Student: The target is a bacterial cupin type-2 domain-containing protein: MLTGLHGEKMMMALNATLPGHTVPLHSHPHEQVGMVYAGKAALRIGDEERTVQKGDFYRIPANTPHSDTCVGDEPFVMLDIFYPVREDFIEKFKRVP

The starting antibody Fv, with heavy (HC) and light (LC) chains each numbered sequentially, is: VH: QVQLVQSGAEVKKPGSSVKVSCKASGGSSPLKIASWVRQAPGQGLEWMGWIILKYDVTNYAQKFQGRVIITADESSNTAYMELNSLKSEDTAVYYCAKVLVRKSKGNPKSYGPVIDIWGQGTMVTVSS VL: DIVLTQTPLSLPVSLGDQASISCRSSQSLDTGYIGSNLHWYLQKPGQSPKLLIYKASNRASGVPDRFSGSGSGTDFTLKISRVEAEDLGVYFCSQSGHGNITTFGAGTKLELK

The predicted pose of the binder on its target:
Amino acid sequence: MLTGLHGEKMMMALNATLPGHTVPLHSHPHEQVGMVYAGKAALRIGDEERTVQKGDFYRIPANTPHSDTCVGDEPFVMLDIFYPVREDFIEKFKRVP
Amino acid sequence: QVQLVQSGAEVKKPGSSVKVSCKASGGSSPLKIASWVRQAPGQGLEWMGWIILKYDVTNYAQKFQGRVIITADESSNTAYMELNSLKSEDTAVYYCAKVLVRKSKGNPKSYGPVIDIWGQGTMVTVSS
Amino acid sequence: DIVLTQTPLSLPVSLGDQASISCRSSQSLDTGYIGSNLHWYLQKPGQSPKLLIYKASNRASGVPDRFSGSGSGTDFTLKISRVEAEDLGVYFCSQSGHGNITTFGAGTKLELK
Repeated sequence: MLTGLHGEKMMMALNATLPGHTVPLHSHPHEQVGMVYAGKAALRIGDEERTVQKGDFYRIPANTPHSDTCVGDEPFVMLDIFYPVREDFIEKFKRVP
Repeated sequence: QVQLVQSGAEVKKPGSSVKVSCKASGGSSPLKIASWVRQAPGQGLEWMGWIILKYDVTNYAQKFQGRVIITADESSNTAYMELNSLKSEDTAVYYCAKVLVRKSKGNPKSYGPVIDIWGQGTMVTVSS
Repeated sequence: DIVLTQTPLSLPVSLGDQASISCRSSQSLDTGYIGSNLHWYLQKPGQSPKLLIYKASNRASGVPDRFSGSGSGTDFTLKISRVEAEDLGVYFCSQSGHGNITTFGAGTKLELK
């Protein structure tokens, strides 16, 4: 979780899942788009699941259930963009401009 | 062979902050993932968070969200934990620890994060 | 969140006894991909914790074979076949696979009668 920054309306953050960890199915009202920054995972978005790796893009619509399981022995790192700003994440940032 | 050496004991007043350092040395590979765990006197172990040093990406236990900041300096093999707005119940030994993500390459059953090597601990006392 | 419940909380023994410590998880720790992410640590008085057993049943390097771990799903056990003085201390179970976090049990103190 969270290295990132936010503007007035949008937030950009790095998120990570450690090898062997699963981030369980969850949702949020924020639209999320992003790309895989490092590693590999089984990424579920709604009813679809696929293996993703560095350079792959993804889109998670607002209120869409999603989960990930890190595959392999390197951390799965996502570069995520949220709209609107995730107020619940602001306190998690160690670098807030 | 890796050793984690933490900064020395600290005495703090309520409302202040503490920052504990943890430097890895003696290993053949850099410190990649570290966890922070604390233990109040006579109590059990309480996980605070982890950091991936290369990406400066953290995850915190919900209890510490908003008060804990874990950072790192990858070039010096050092992780840091800062705890803000200290209270007397924050009196504890604070441990850093190396997280291994595999014990045996090529054996999938050995994969997964496990706290392996622990630092010596840093006593932080919060009192008026 | 996962809750790990250890029993007993205190285990008085004589040297040479067999000892058995239970750890129960509120949810299954079987990940399907890499097995059970349940680990055991020993903390001797005045020392940092040390890893004993990882992934339910695998002994860490240098751990004597009188220590064994078993279990899957929600129920896990650590056994010591013949307790020695160096085995006294507090044993913690831990999970590290669910929710991207680490959780510890409350601990079991192994102490002389």

Tutor: All structures and binding changes here are computational predictions, not measurements.

Student: LC Ser96 hydrogen-bonds through its backbone to target His21, and LC Gly99 pairs backbones with target Thr22. What do S96R and G99N do?

Tutor: They are predicted to weaken binding. Arg96 lies against target Leu18 and His21, but LC positions 97 and 99 both release Thr22. Larger side chains may distort this loop.

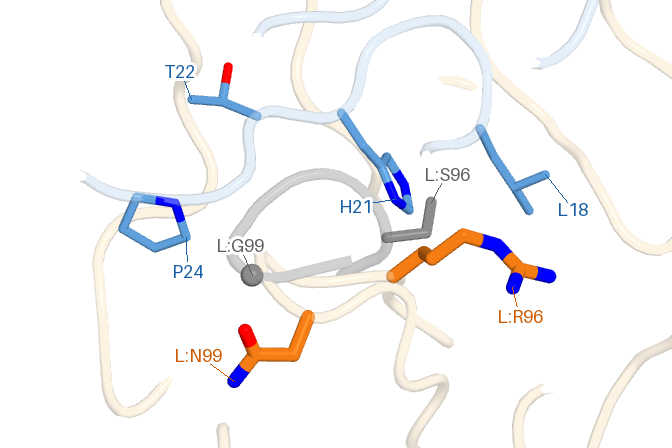
LC S96R and G99N near target His21 and Thr22, with old side chains gray, new ones orange and target residues blue. These views use one predicted model apiece and draw its polar contacts as dashes; some don't hold up in repeat predictions, and the text doesn't count them.

Student: HC Ile52 touches target Leu18 and Pro75, and HC Val57 covers target Leu14, Asn15 and Ala16. What about I52L with V57S?

Tutor: This mutant underperforms in silico. Leu52 keeps only Pro75, and Ser57 just grazes target Met1 and Ala16, so lost hydrophobic packing is a likely cause.

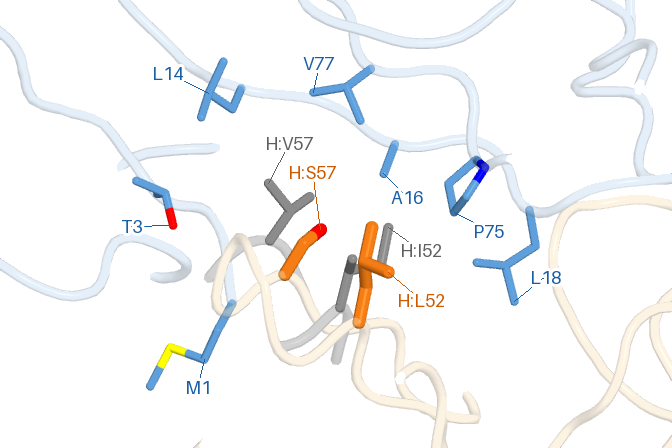
HC I52L and V57S near target Leu14, Ala16, Leu18 and Pro75.

Student: And HC N59L with LC G97S? Asn59 has no lasting contact, while Gly97 pairs backbones with target Thr22.

Tutor: Both together are predicted to be tolerated, leaving the running best as it is. Leu59 skims target Met1, and Ser97 preserves the pairing, which evidently needs no glycine here.

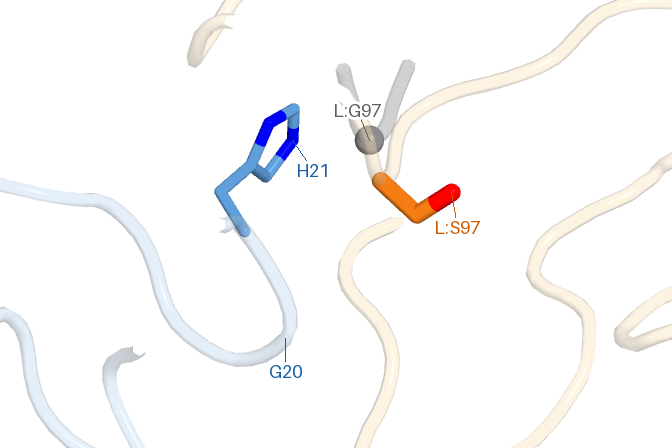
LC G97S beside target Gly20 and His21.

Student: LC Ile34 rests on target Gly20. How does I34T fare?

Tutor: It is predicted to strengthen binding and becomes the running best. Thr34 still meets Gly20, while LC Tyr33 gains a hydrogen bond to target Glu49, and LC Asn37 to Gly20's backbone. The smaller residue may let its neighbours settle closer.

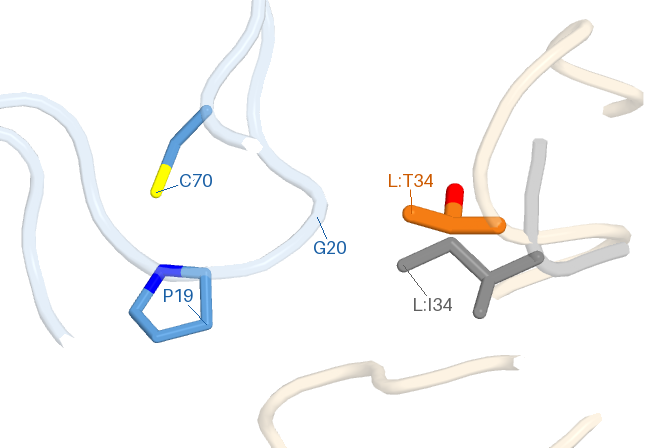
LC I34T beside target Pro19, Gly20 and Cys70.

Student: HC Trp50 spans target Ala16 and Leu18. What happens with W50H?

Tutor: Predicted binding is far worse. His50 reaches Leu18 but not Ala16, probably because its smaller, more polar ring cannot cover this hydrophobic patch.

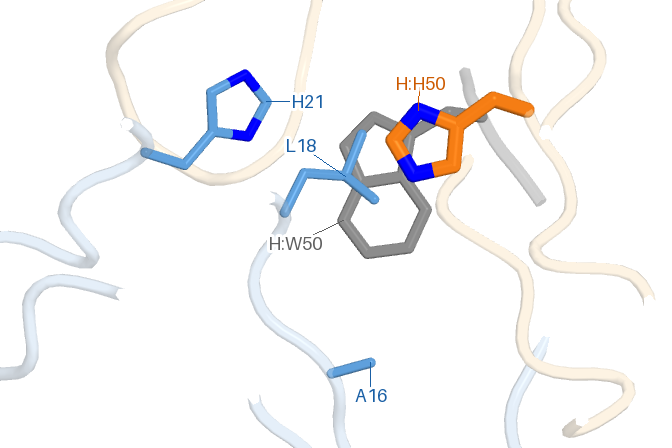
HC W50H near target Ala16, Leu18 and His21.

Student: HC Val101 touches target Pro19 and Asp73. LC Asn100 hydrogen-bonds to the backbone of target Ala16 and Leu18. What about HC V101A with LC N100D?

Tutor: The pair is predicted to be damaging. Ala101 keeps its partners, while Asp100 bonds to target His21 and Leu18 but loses Ala16. Aspartate lacks asparagine's hydrogen-donating amide, which may matter, though neither replacement is isolated.

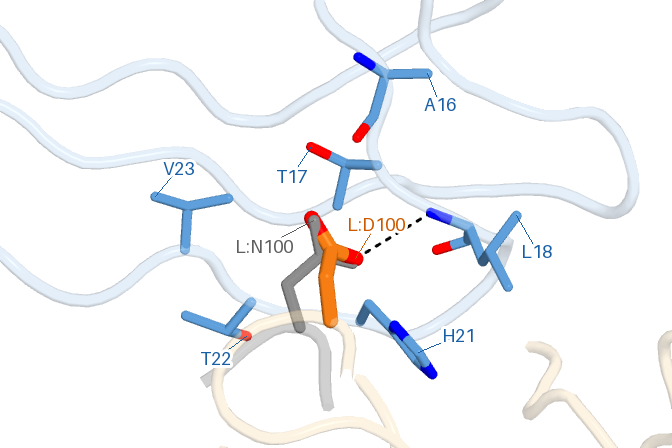
LC N100D among target Ala16, Thr17, Leu18 and His21.

Student: HC Tyr55 lies on target Tyr37 and Val77, and HC Asp56 forms a salt bridge with target Lys94. What of Y55S with D56E?

Tutor: Predicted binding hardly moves, so neither is kept. Ser55 gives up that packing, while Glu56 bonds to target Met1's backbone and bridges to target Arg95, possibly compensating.

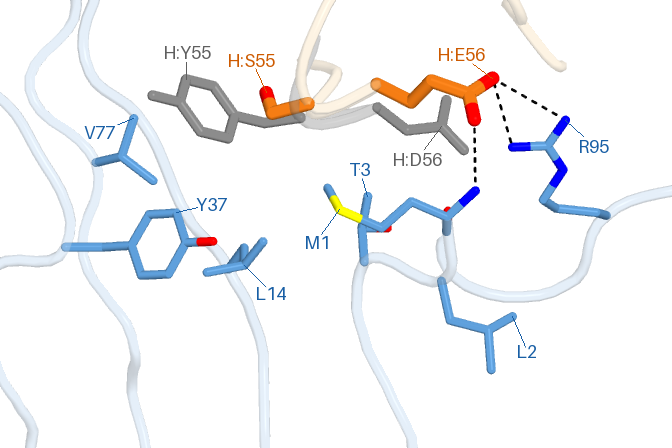
HC Y55S and D56E near target Met1, Tyr37, Val77 and Arg95.

Student: How about HC L100S with LC G97Q? Leu100 has no stable contact, and Gly97 pairs with target Thr22.

Tutor: This mutant outperforms the running best in silico and replaces it. Ser100 makes no stable contact either, while Gln97 keeps the pairing and adds a backbone hydrogen bond to target His21. That may help, but the credit cannot be divided.

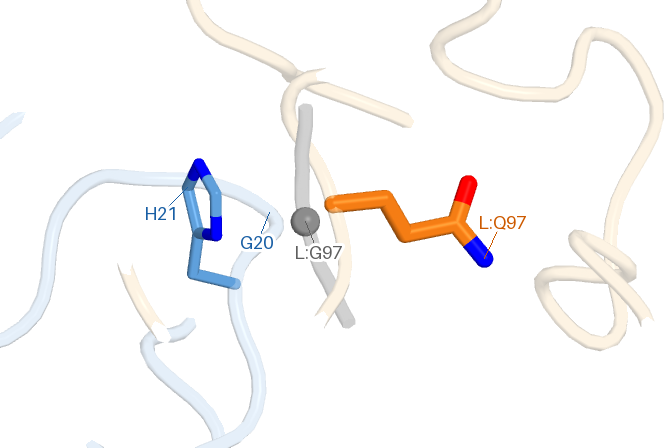
LC G97Q beside target Gly20 and His21.

Student: HC Tyr111 sits on target Gly72 and Asp73, and LC Ile101 brushes target His21. What do Y111W and I101M do?

Tutor: They are predicted to bind worse. Both keep their partners, and LC Gln97 and Asn100 rearrange around His21. The contacts offer no clear explanation.

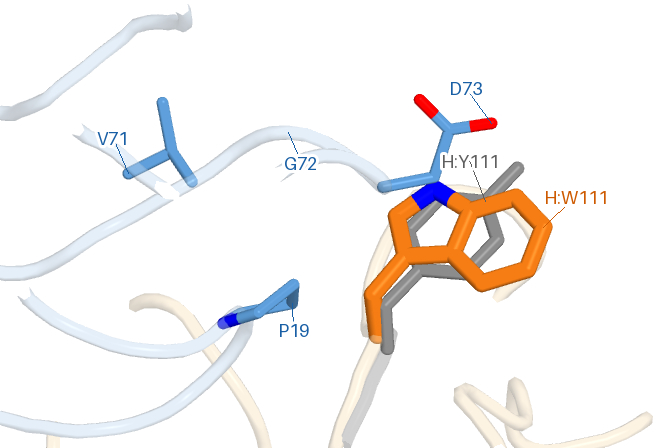
HC Y111W near target Gly72 and Asp73.

Student: What about LC S96N alone, where serine's backbone bonds to target His21?

Tutor: It underperforms in silico. Asn96 keeps the bond and presses against His21, but HC Trp50 loses target Ala16 and HC Val101 loses target Asp73. Extra bulk may shift the pose.

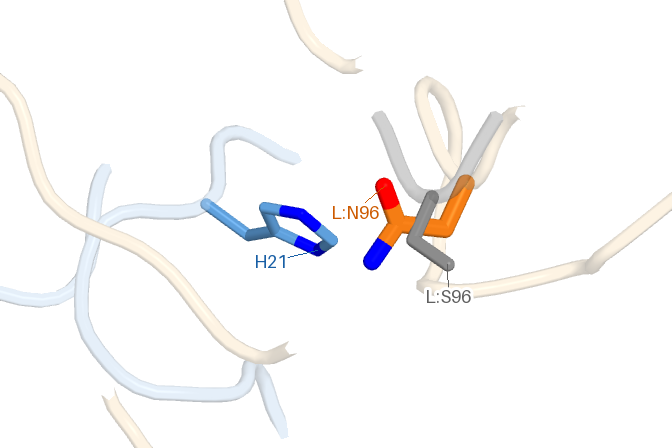
LC S96N beside target His21, with the old binder laid onto the new pose.

Student: And LC S96L with G99H, at the residues bonded to target His21 and Thr22?

Tutor: These are predicted to weaken binding sharply. Leu96 retains its bond, but His99 trades the Thr22 pairing for contact with target Pro24, and HC Trp50 again loses target Ala16. The loop seems short of room.

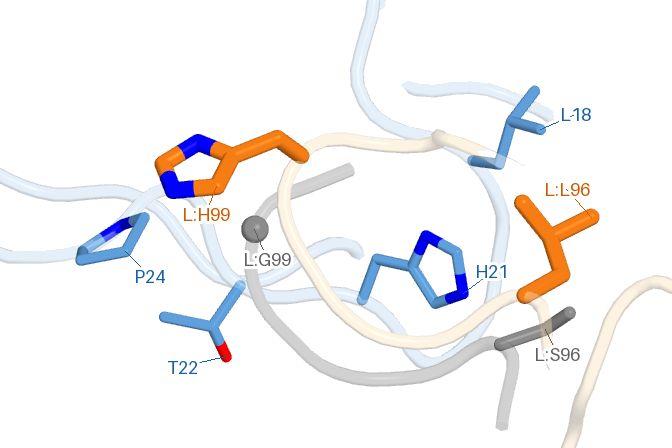
LC S96L and G99H near target His21, Thr22 and Pro24.

Student: What if HC Y111M, over target Gly72 and Asp73, accompanies LC G99R, at the Thr22 pairing?

Tutor: The mutant is predicted to bind worse. Met111 keeps its contacts, but neither Arg99 nor LC Gln97 pairs with Thr22. Every Gly99 replacement loses this pairing, suggesting glycine's backbone freedom matters, although none comes alone.

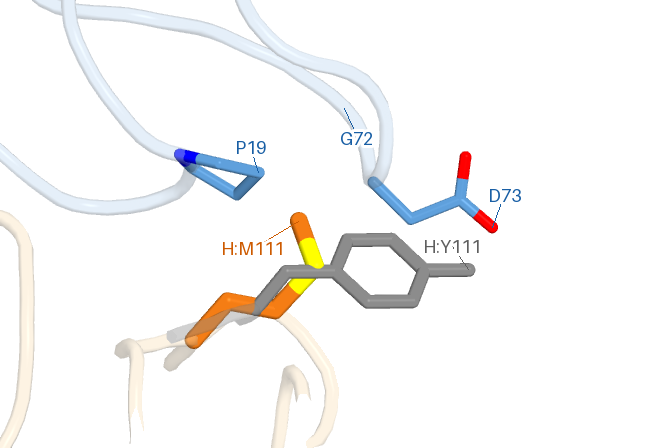
HC Y111M near target Pro19, Gly72 and Asp73.

Student: HC Ile52 touches target Leu18 and Pro75, and LC Ser96 bonds to target His21. How do I52V and S96A fare?

Tutor: They are predicted to be neutral and are not carried forward. Val52 loses Leu18, so that contact appears expendable. Ala96 keeps the backbone bond, suggesting small size matters more than serine's hydroxyl.

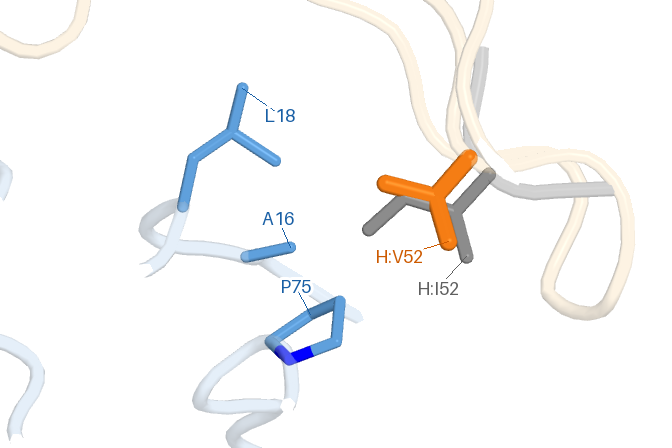
HC I52V near target Ala16, Leu18 and Pro75.

Student: What about HC Y55R with V101P? Tyr55 contacts target Tyr37 and Val77, and Val101 target Pro19 and Asp73.

Tutor: The combination is predicted to be highly damaging. No reliable binding arrangement emerges, so contacts cannot explain it. Proline might bend its loop, or arginine might suit the nonpolar patch poorly.

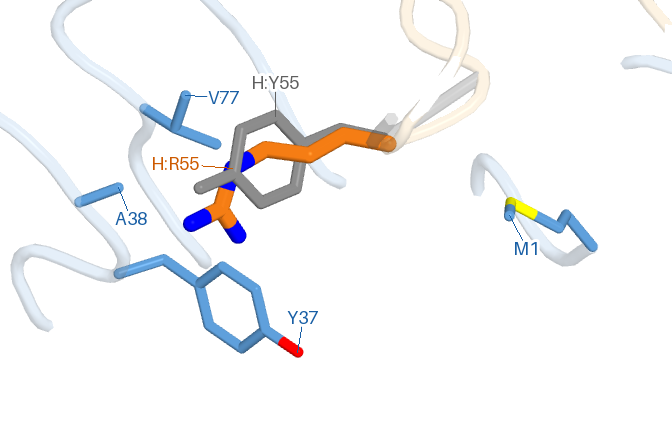
HC Y55R near target Tyr37 and Val77, with the mutant laid onto the earlier design's pose.

Student: HC Asp56 bonds to target Thr3 and bridges to Lys94, while LC Gln97 bonds to target His21 and Thr22. What do D56T and Q97H do?

Tutor: They underperform badly in silico. Thr56 keeps Thr3 but loses the salt bridge, and His97 loses its backbone bonds. Either loss could contribute.

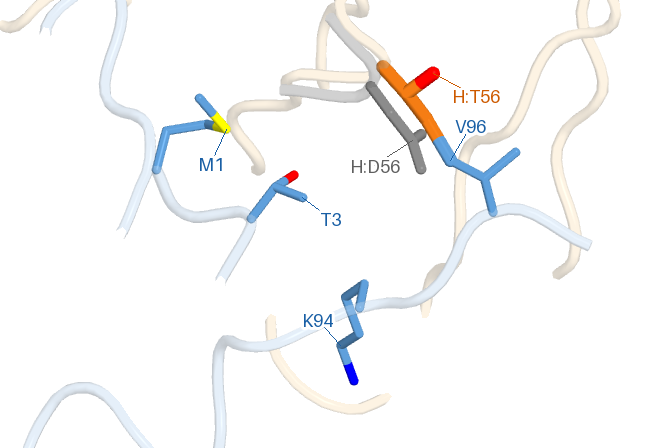
HC D56T near target Thr3 and Lys94.

Student: And HC D56G alone, at that same contact with target Thr3 and Lys94?

Tutor: Predicted binding is essentially unchanged, and the running best stays. Gly56 only skims target Met1 and Thr3, so the salt bridge looks dispensable. That points toward Q97H in the previous mutant, though threonine could carry its own cost.

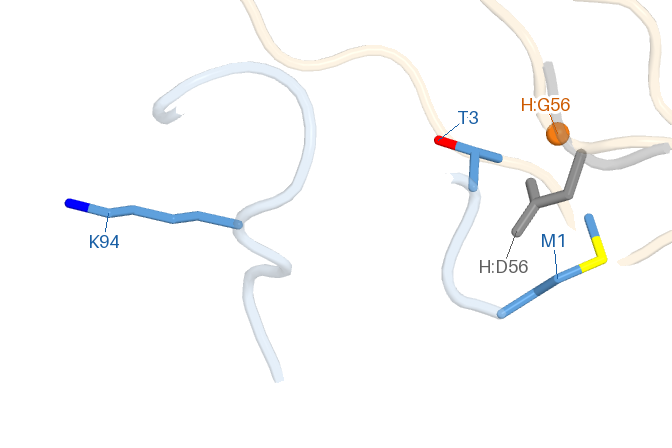
HC D56G near target Met1, Thr3 and Lys94.

Student: HC Val57 covers target Leu14, Asn15 and Ala16, and HC Pro113 touches target Leu18 and His21. What about V57I with P113A?

Tutor: They are predicted to be advantageous and join the running best. Ile57 rests on Leu14 and Ala16, while Ala113 keeps Leu18 and pairs backbones with target Pro19. Alanine has the backbone NH that proline lacks, a plausible benefit, though isoleucine's extra bulk may also help.

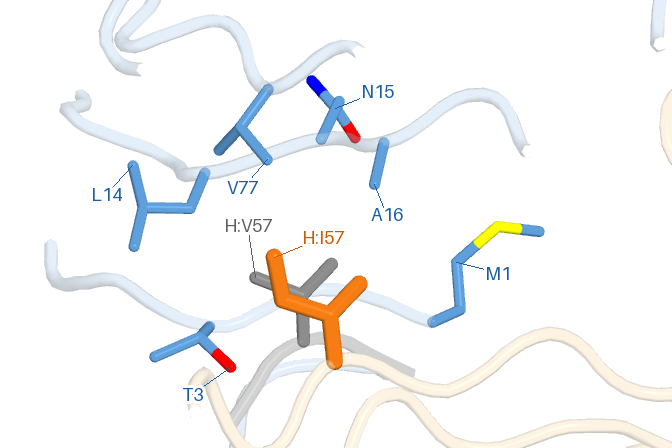
HC V57I near target Leu14, Asn15 and Ala16.

Student: Which design is best overall?

Tutor: This one, carrying HC V57I, L100S and P113A with LC I34T and G97Q, is predicted to bind far better than the start: VH: QVQLVQSGAEVKKPGSSVKVSCKASGGSSPLKIASWVRQAPGQGLEWMGWIILKYDITNYAQKFQGRVIITADESSNTAYMELNSLKSEDTAVYYCAKVSVRKSKGNPKSYGAVIDIWGQGTMVTVSS VL: DIVLTQTPLSLPVSLGDQASISCRSSQSLDTGYTGSNLHWYLQKPGQSPKLLIYKASNRASGVPDRFSGSGSGTDFTLKISRVEAEDLGVYFCSQSQHGNITTFGAGTKLELK

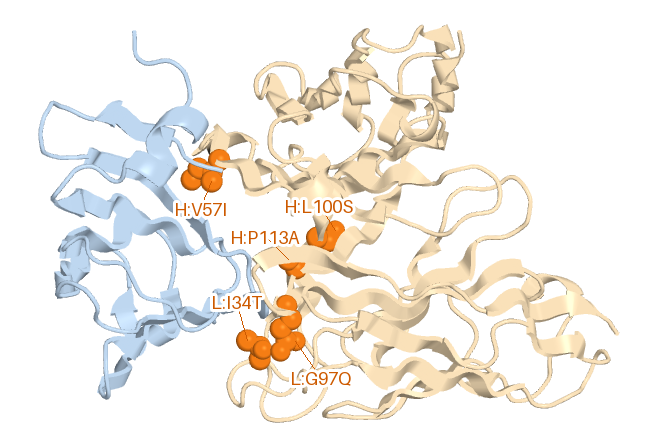
The final complex, with the target pale blue, the binder pale orange and changed side chains as orange spheres.

Student: What does this target want from a binder?

Tutor: The predictions favor hydrophobic cover over target Leu14, Ala16 and Leu18, from HC Trp50 and a branched nonpolar residue at HC 57. They also favor backbone bonding along target Pro19 to Thr22, supported by HC Ala113, a small residue at LC 96, LC Gln97 and LC Gly99. LC Asn100 supplies an amide for the target backbone, and threonine suits LC 34. The salt bridge to target Lys94 appears optional. The changes to avoid are shrinking HC Trp50, adding bulk at LC 96 or 99, and disturbing the pairing with target Thr22.